# Reshaping a minibinder against a minor tail protein

The target is a minor tail protein, or possibly a single domain of one.

Target sequence: MANALYDKGREKFLTGDIDWLNDNIKAYLIDVADYTVDLANDEFLDDIPSGAIVATSINLTSKTATSGVADAENVVFTLVEGDQSEAVVLAKDTGTAGTSPLIAYIDNATGLPVTPNGGDITVVWDNGGNKIFKL

The site consists of an exposed strand edge and the loops around it, and the binder is an 87-residue miniprotein.

Starting binder: SLAEVEALLSPEVLRRLDEYAREIFRRLISKFGNGVDPPEFEEEAYREFKRVVREKIGGDYSEEELRKMFEWFLARYGYVILPPDWQ

Predicted complex (target, then binder):
């Protein structure tokens, strides 16, 4: 299973470079025909070719981090067009792809692969004990 | 296909399905937001979809027609449901 945190994202949680509560965190819908994930070495959003990003969400809202458990409201990709997409990536958005740290890569989820048809695509986080993920 | 379903349904029915789509999925997400297997989600979603069609849209549709309407509904409103406990 390829669902995992990026190693460089784990590192940045430990160094304090990613603040789940206070940073802008976004979801990205990814067409993996143009992107082969490298969980050990990928570090910033510009390691993902811009052509592989089919949709970008707004900032996640209502974030919590209690006991190391990351949660947020479900998030929507609005009016999505483009290629079939096989993954969702989480990243901190600094406004510049080359300084926007990658956090998580998800390619095993109900509804993936998804083929956009001009409508919304909703990302539903799990509501069990580990929520989105637990550090 | 979406084109085939759209040919079977009037524009007004499609507009009404769009109108109720967010309500349907909001209710399903609140009911199944943690760890639901894909078949259980789709089965319950289909039951809720049929209920909304009967109550809010009306009309007499066969099971085959309702299934095609549901396929249109799912194809138009995508969901990605993360599994529990992957990290």

At the start, binder residues 80 to 82 form a short strand that pairs with the target backbone at T122 and V124, while the binder's tail reaches target L5 and F133. All structures and effects on binding here come from a model's assessment of the predicted interface, and none is measured. Each mutant is built from and compared with the current lead, the best design up to that point.

1. What does G35S do in a binder loop? Prediction: the ranking is essentially unchanged, and the starting design stays. Binder G35 only grazes target D126. The serine mutant cannot be placed reliably, so its contacts offer no explanation.

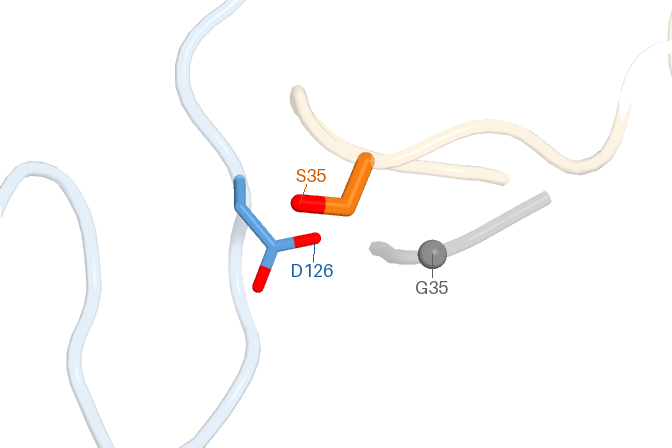
G35S overlaid on the earlier pose near target D126, with the old side chain gray, the new one orange and target residues blue. Each close-up shows one of several predicted models, with close polar atoms joined by dashes; a bond that most other predictions lack is treated as absent in the text.

2. What happens with L2A in the first helix and Y79F just before the strand? Prediction: binding is computed to be about the same, so neither swap is kept. Position 2 has no stable contact in either form. Binder Y79 skims target T110, G111 and T122, whereas phenylalanine, lacking the hydroxyl, settles against T122. That packing may offset the loss of binder R22's salt bridge to target D120 and of backbone hydrogen bonds to target N117 and D120.

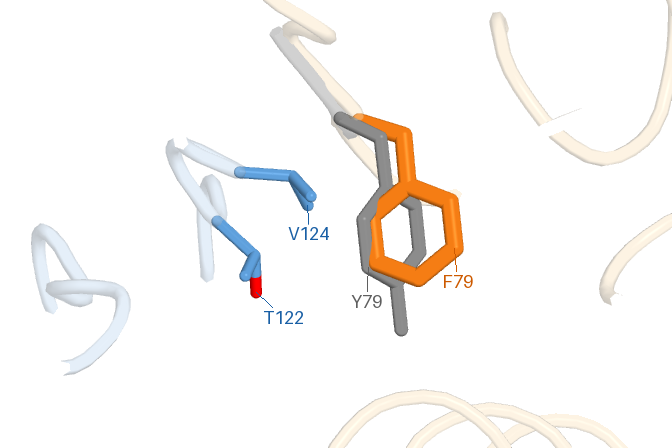
Y79F beside target T122 and V124.

3. How does the strand respond to V80T and I81Y? Prediction: the mutant ranks lower. In the current lead, V80 rests on target L112 and I81 on target T110 and V124, and both make backbone hydrogen bonds. The mutant's pose is uncertain. Threonine's polarity or tyrosine's bulk could disturb the pairing, but their effects cannot be separated.

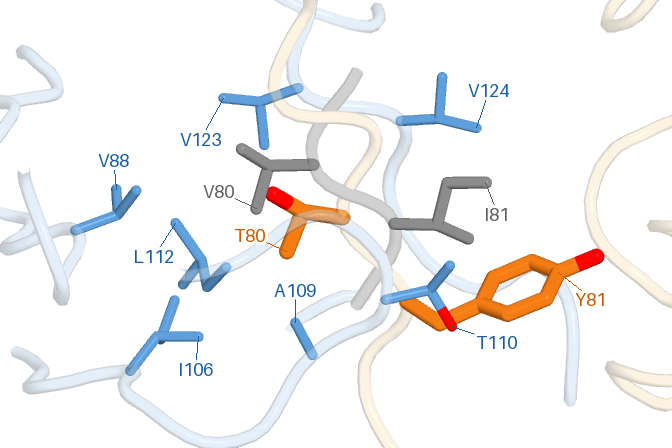
V80T and I81Y among target residues including T110, L112 and V124.

4. What about glutamine near both ends, with L2Q and W86Q? Prediction: the pair is computed to be unfavorable. Binder L2 has no lasting contact, but W86 spreads its ring across target N3, A4, L5, I106, I132 and F133 and hydrogen bonds to the I132 backbone. Losing that broad surface is the likelier cause, although the mutant has no dependable pose to inspect.

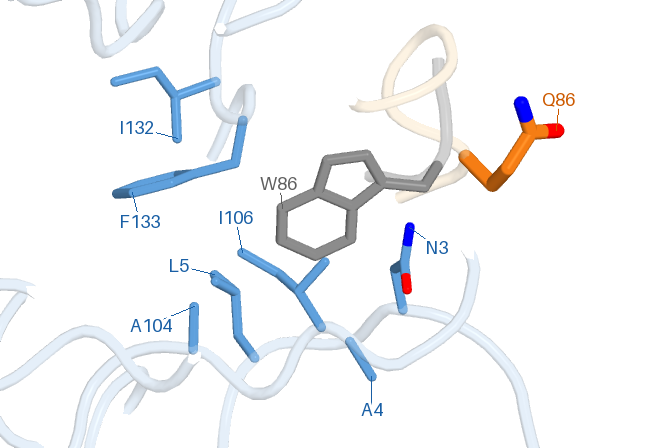
W86Q with target N3, A4, L5, I106, I132 and F133.

5. What follows from E42D in a loop and L82H in the strand? Prediction: this mutant ranks far higher and becomes the current lead. Position 42 stays off the interface. Binder L82 lies against target I106 and W125 and pairs with the V124 backbone. The more polar histidine instead rests on V124 and pairs with target T110, in a shifted pose. Binder L2 now reaches target N117 and G118, and binder R76 meets target L79, while binder G78 and V80 give up earlier contacts. Histidine plausibly favors a different alignment of the strand, though it is not tested alone.

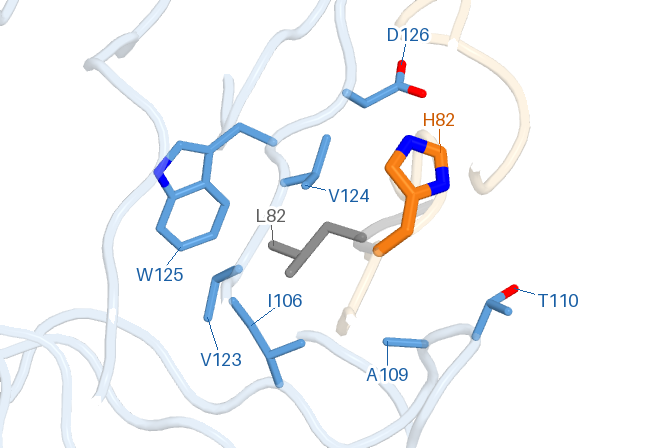
L82H with target I106, T110, V124, W125 and D126.

6. How do F25V in the second helix and I81L in the strand fare? Prediction: modelled binding is much weaker. Binder F25 leans on target T122, a contact the smaller valine loses. Binder I81 nestles among target V88, L112, I121 and V123. Leucine keeps the backbone pairing but trades V88 for target G111 and V114, and binder L2, P38 and R76 also lose contacts. Either the missing ring or the altered branching could be responsible.

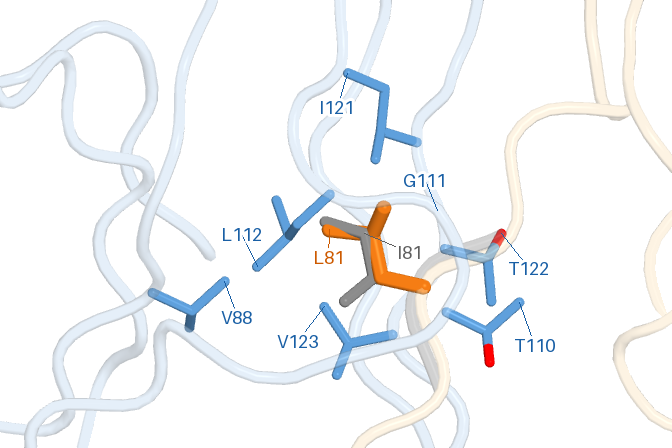
I81L among target V88, G111, L112, I121 and V123.

7. Does P84K in the tail make a difference? Prediction: the rank hardly moves, and proline stays. Binder P84 touches target A109, while lysine lies against target N108 and forms hydrogen bonds with N3, N108 and T110. Binder D85, however, loses its packing against target N130. Extra hydrogen bonds need not bring a net gain.

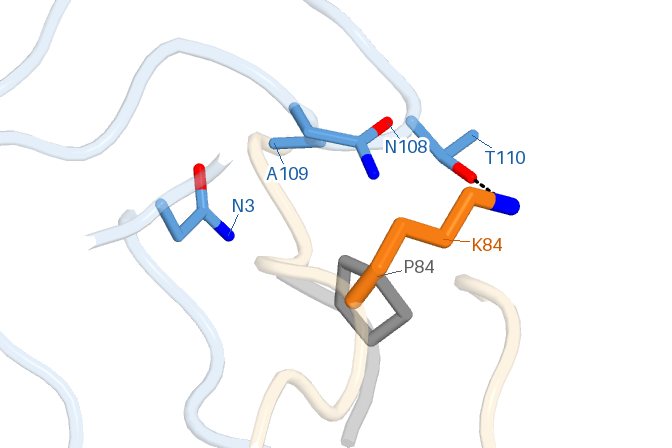
P84K near target N3, N108, A109 and T110.

8. What comes of V36A in a loop together with H82W? Prediction: the swaps are computed to be strongly unfavorable. Alanine loses only a glancing touch with target D126. Tryptophan enters the hydrophobic patch around target V88, I106, W125 and I132, and its backbone pairs with target V124 instead of T110. The pose shifts, and binder G78 and V80 regain contacts from the starting design. Burying the ring seems to pull the strand back toward its old alignment.

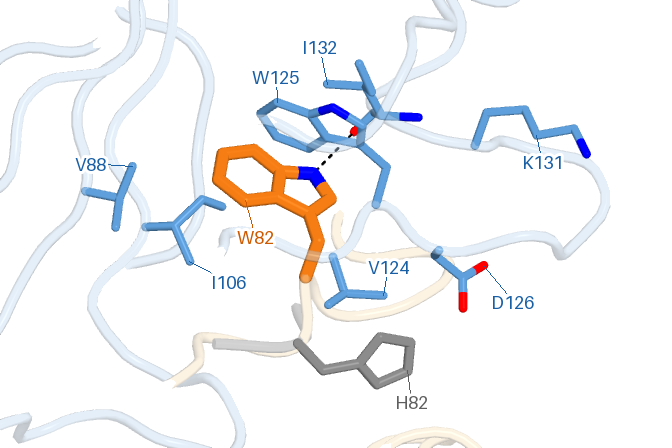
H82W with target V88, I106, V124, W125 and I132.

9. What is the effect of R76E in the fourth helix plus V80A? Prediction: the mutant ranks far lower. Binder R76 contacts target L79 and holds target D120 through both backbone pairing and a salt bridge, while binder V80 covers target V124. No trustworthy pose emerges for the mutant. Glutamate might repel D120, and alanine offers less surface for packing.

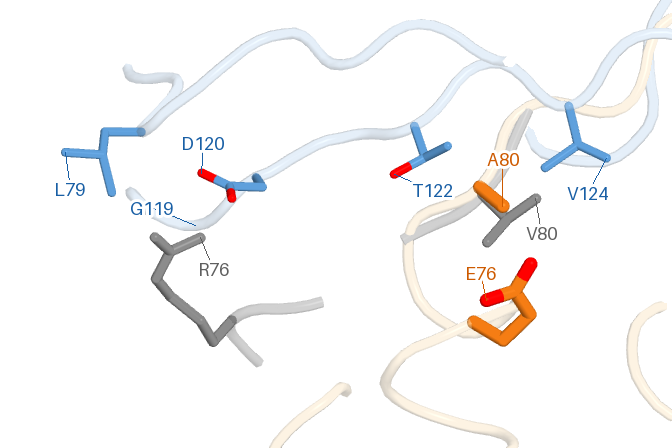
R76E and V80A with target L79, D120, T122 and V124.

10. Where do V36T and H82L leave the design? Prediction: computed binding is far weaker. Threonine makes no consistent contact. Leucine returns to target I106 and W125, the pose shifts toward the starting strand pairing, and binder Y79 loses target V114 and N117. Because this mutant still carries D42, it suggests that histidine drives the gain in mutant 5, though V36T clouds the comparison.

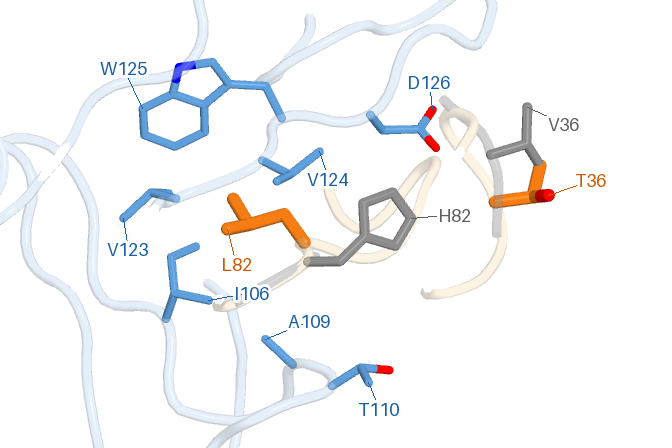
H82L and V36T with target I106, T110, V124, W125 and D126.

11. What do two phenylalanines, L2F and H82F, bring? Prediction: the result is computed to be highly unfavorable. Binder F2 touches target N117 but lacks leucine's backbone bond there. Binder F82 sinks into the patch around target I106 and W125, the pose moves, and binder R76 loses its hold on target D120. Leucine, tryptophan and phenylalanine at 82 thus all appear to favor the lower-ranking alignment.

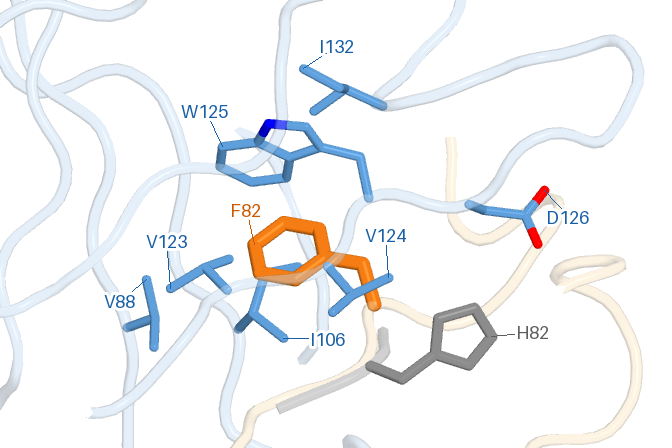
H82F with target V88, I106, V123, W125 and I132.

12. How do V5L and A21G, in the first two helices, affect things? Prediction: the mutant ranks higher, and both swaps pass into the current lead. Neither position holds a target contact before or after. Binder L2 even loses its backbone bond to target N117, and binder R76 its contact with target L79. The contacts do not explain the gain, which might reflect how the helices settle together.

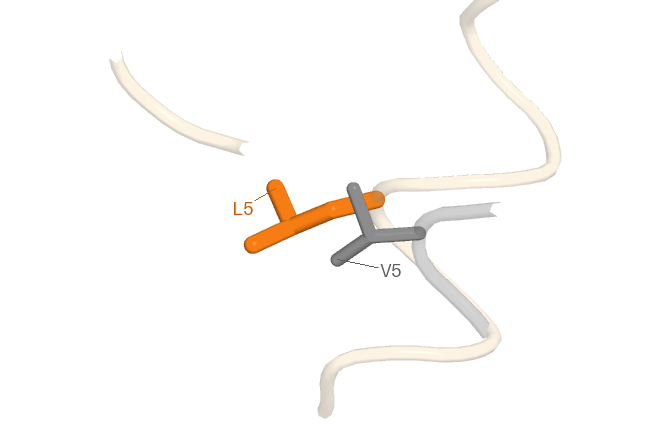
V5L in the binder, with no target residue near enough to draw.

13. And K56R in the third helix? Prediction: expected binding is about level, so lysine remains. Both side chains are positively charged, and neither engages the target in a lasting way.

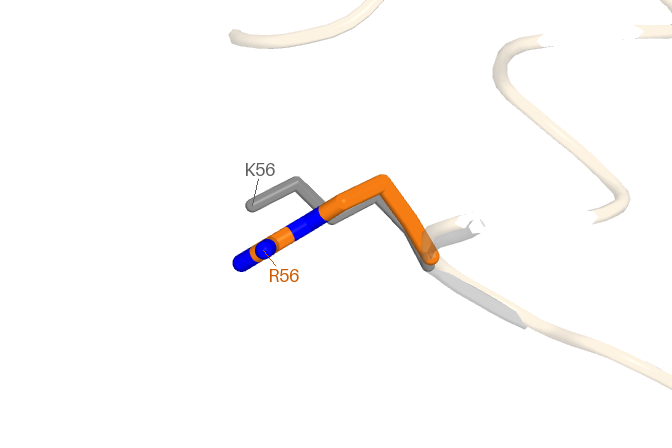
K56R, with no target residue within drawing range.

14. What results from R76L and Q87I? Prediction: the design ranks much lower. Leucine touches target G119 and keeps the backbone bond to target D120, but cannot form the salt bridge. Binder Q87 lies against target N130, F133 and K134, all of which isoleucine leaves. Either loss could matter, and the first echoes mutant 9.

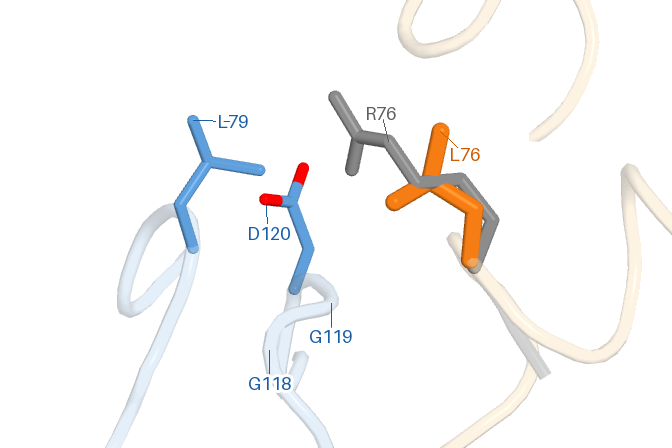
R76L near target L79, G118, G119 and D120.

15. What does the loop swap D37S do? Prediction: modelled binding is stronger, making this the current lead. Aspartate has no settled contact, whereas serine tucks against target G111 and V114. A small, uncharged side chain probably suits that nonpolar spot better. Binder H82 also gains hydrogen bonds to target T110 and V124 and contact with D126, although binder G35 and P38 lose contacts.

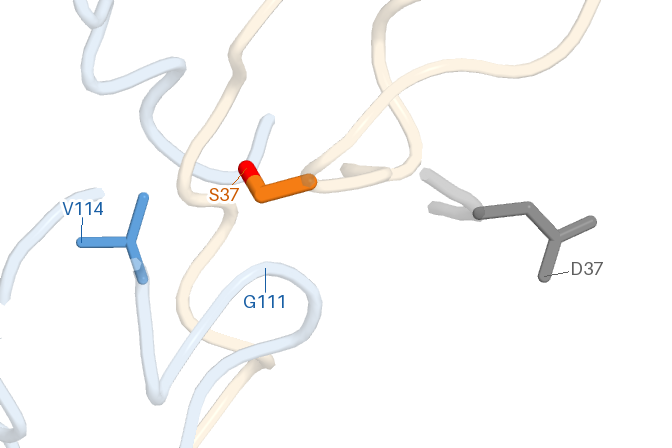
D37S beside target G111 and V114, with the old binder overlaid on the new pose.

16. How does the second helix take R22E and I29L? Prediction: the combination is computed to be unfavorable and is not kept. Binder R22 rests on target V76, forms a salt bridge with D120 and hydrogen bonds to T122. Glutamate keeps none of these, plausibly because D120 repels it. Binder I29 sits against target V124, which leucine only brushes, so both swaps may contribute.

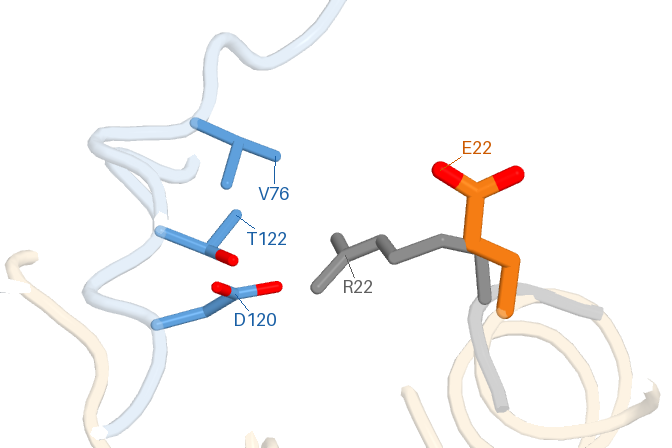
R22E with target V76, D120 and T122.

The best design overall is mutant 15, which carries V5L, A21G, D37S, E42D and L82H. It ranks far higher than the start, and its interface is predicted with confidence.

Final binder: SLAELEALLSPEVLRRLDEYGREIFRRLISKFGNGVSPPEFDEEAYREFKRVVREKIGGDYSEEELRKMFEWFLARYGYVIHPPDWQ

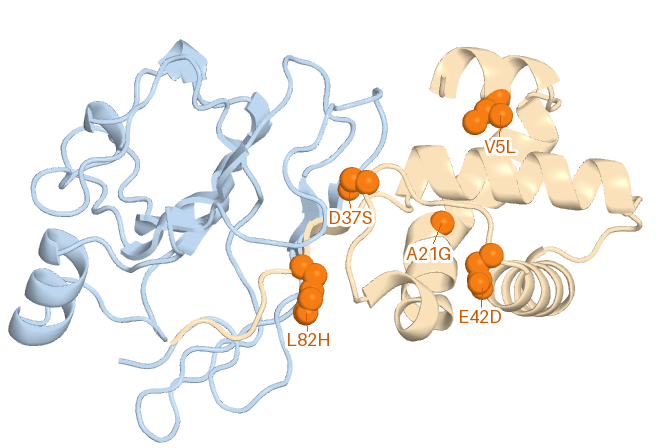
The final complex, with the target pale blue, the binder pale orange and side chains that differ from the start as orange spheres.

What does this target want from a binder? The predictions favor a strand paired with target T122 and V124 through the backbones of binder Y79 and I81. They favor hydrophobic valine and isoleucine at binder 80 and 81, with I81 filling the patch around target V88 and L112. Histidine is preferred at binder 82, where it hydrogen bonds to target T110, V124 and D126 and leaves target I106 and W125 to binder P83.

Around that strand, the favored design presents arginines at 22 and 76 to target D120, nonpolar F25 and I29 to the target strand, and a small neutral residue at 37 to target G111 and V114. Its tail anchors near target F133 through aromatic W86 and polar Q87. Much of the evidence comes from paired swaps, but the predictions argue against acidic residues facing target D120, smaller side chains at binder 25, 80 or 86, and bulky hydrophobic residues at binder 82, however well they seem to pack.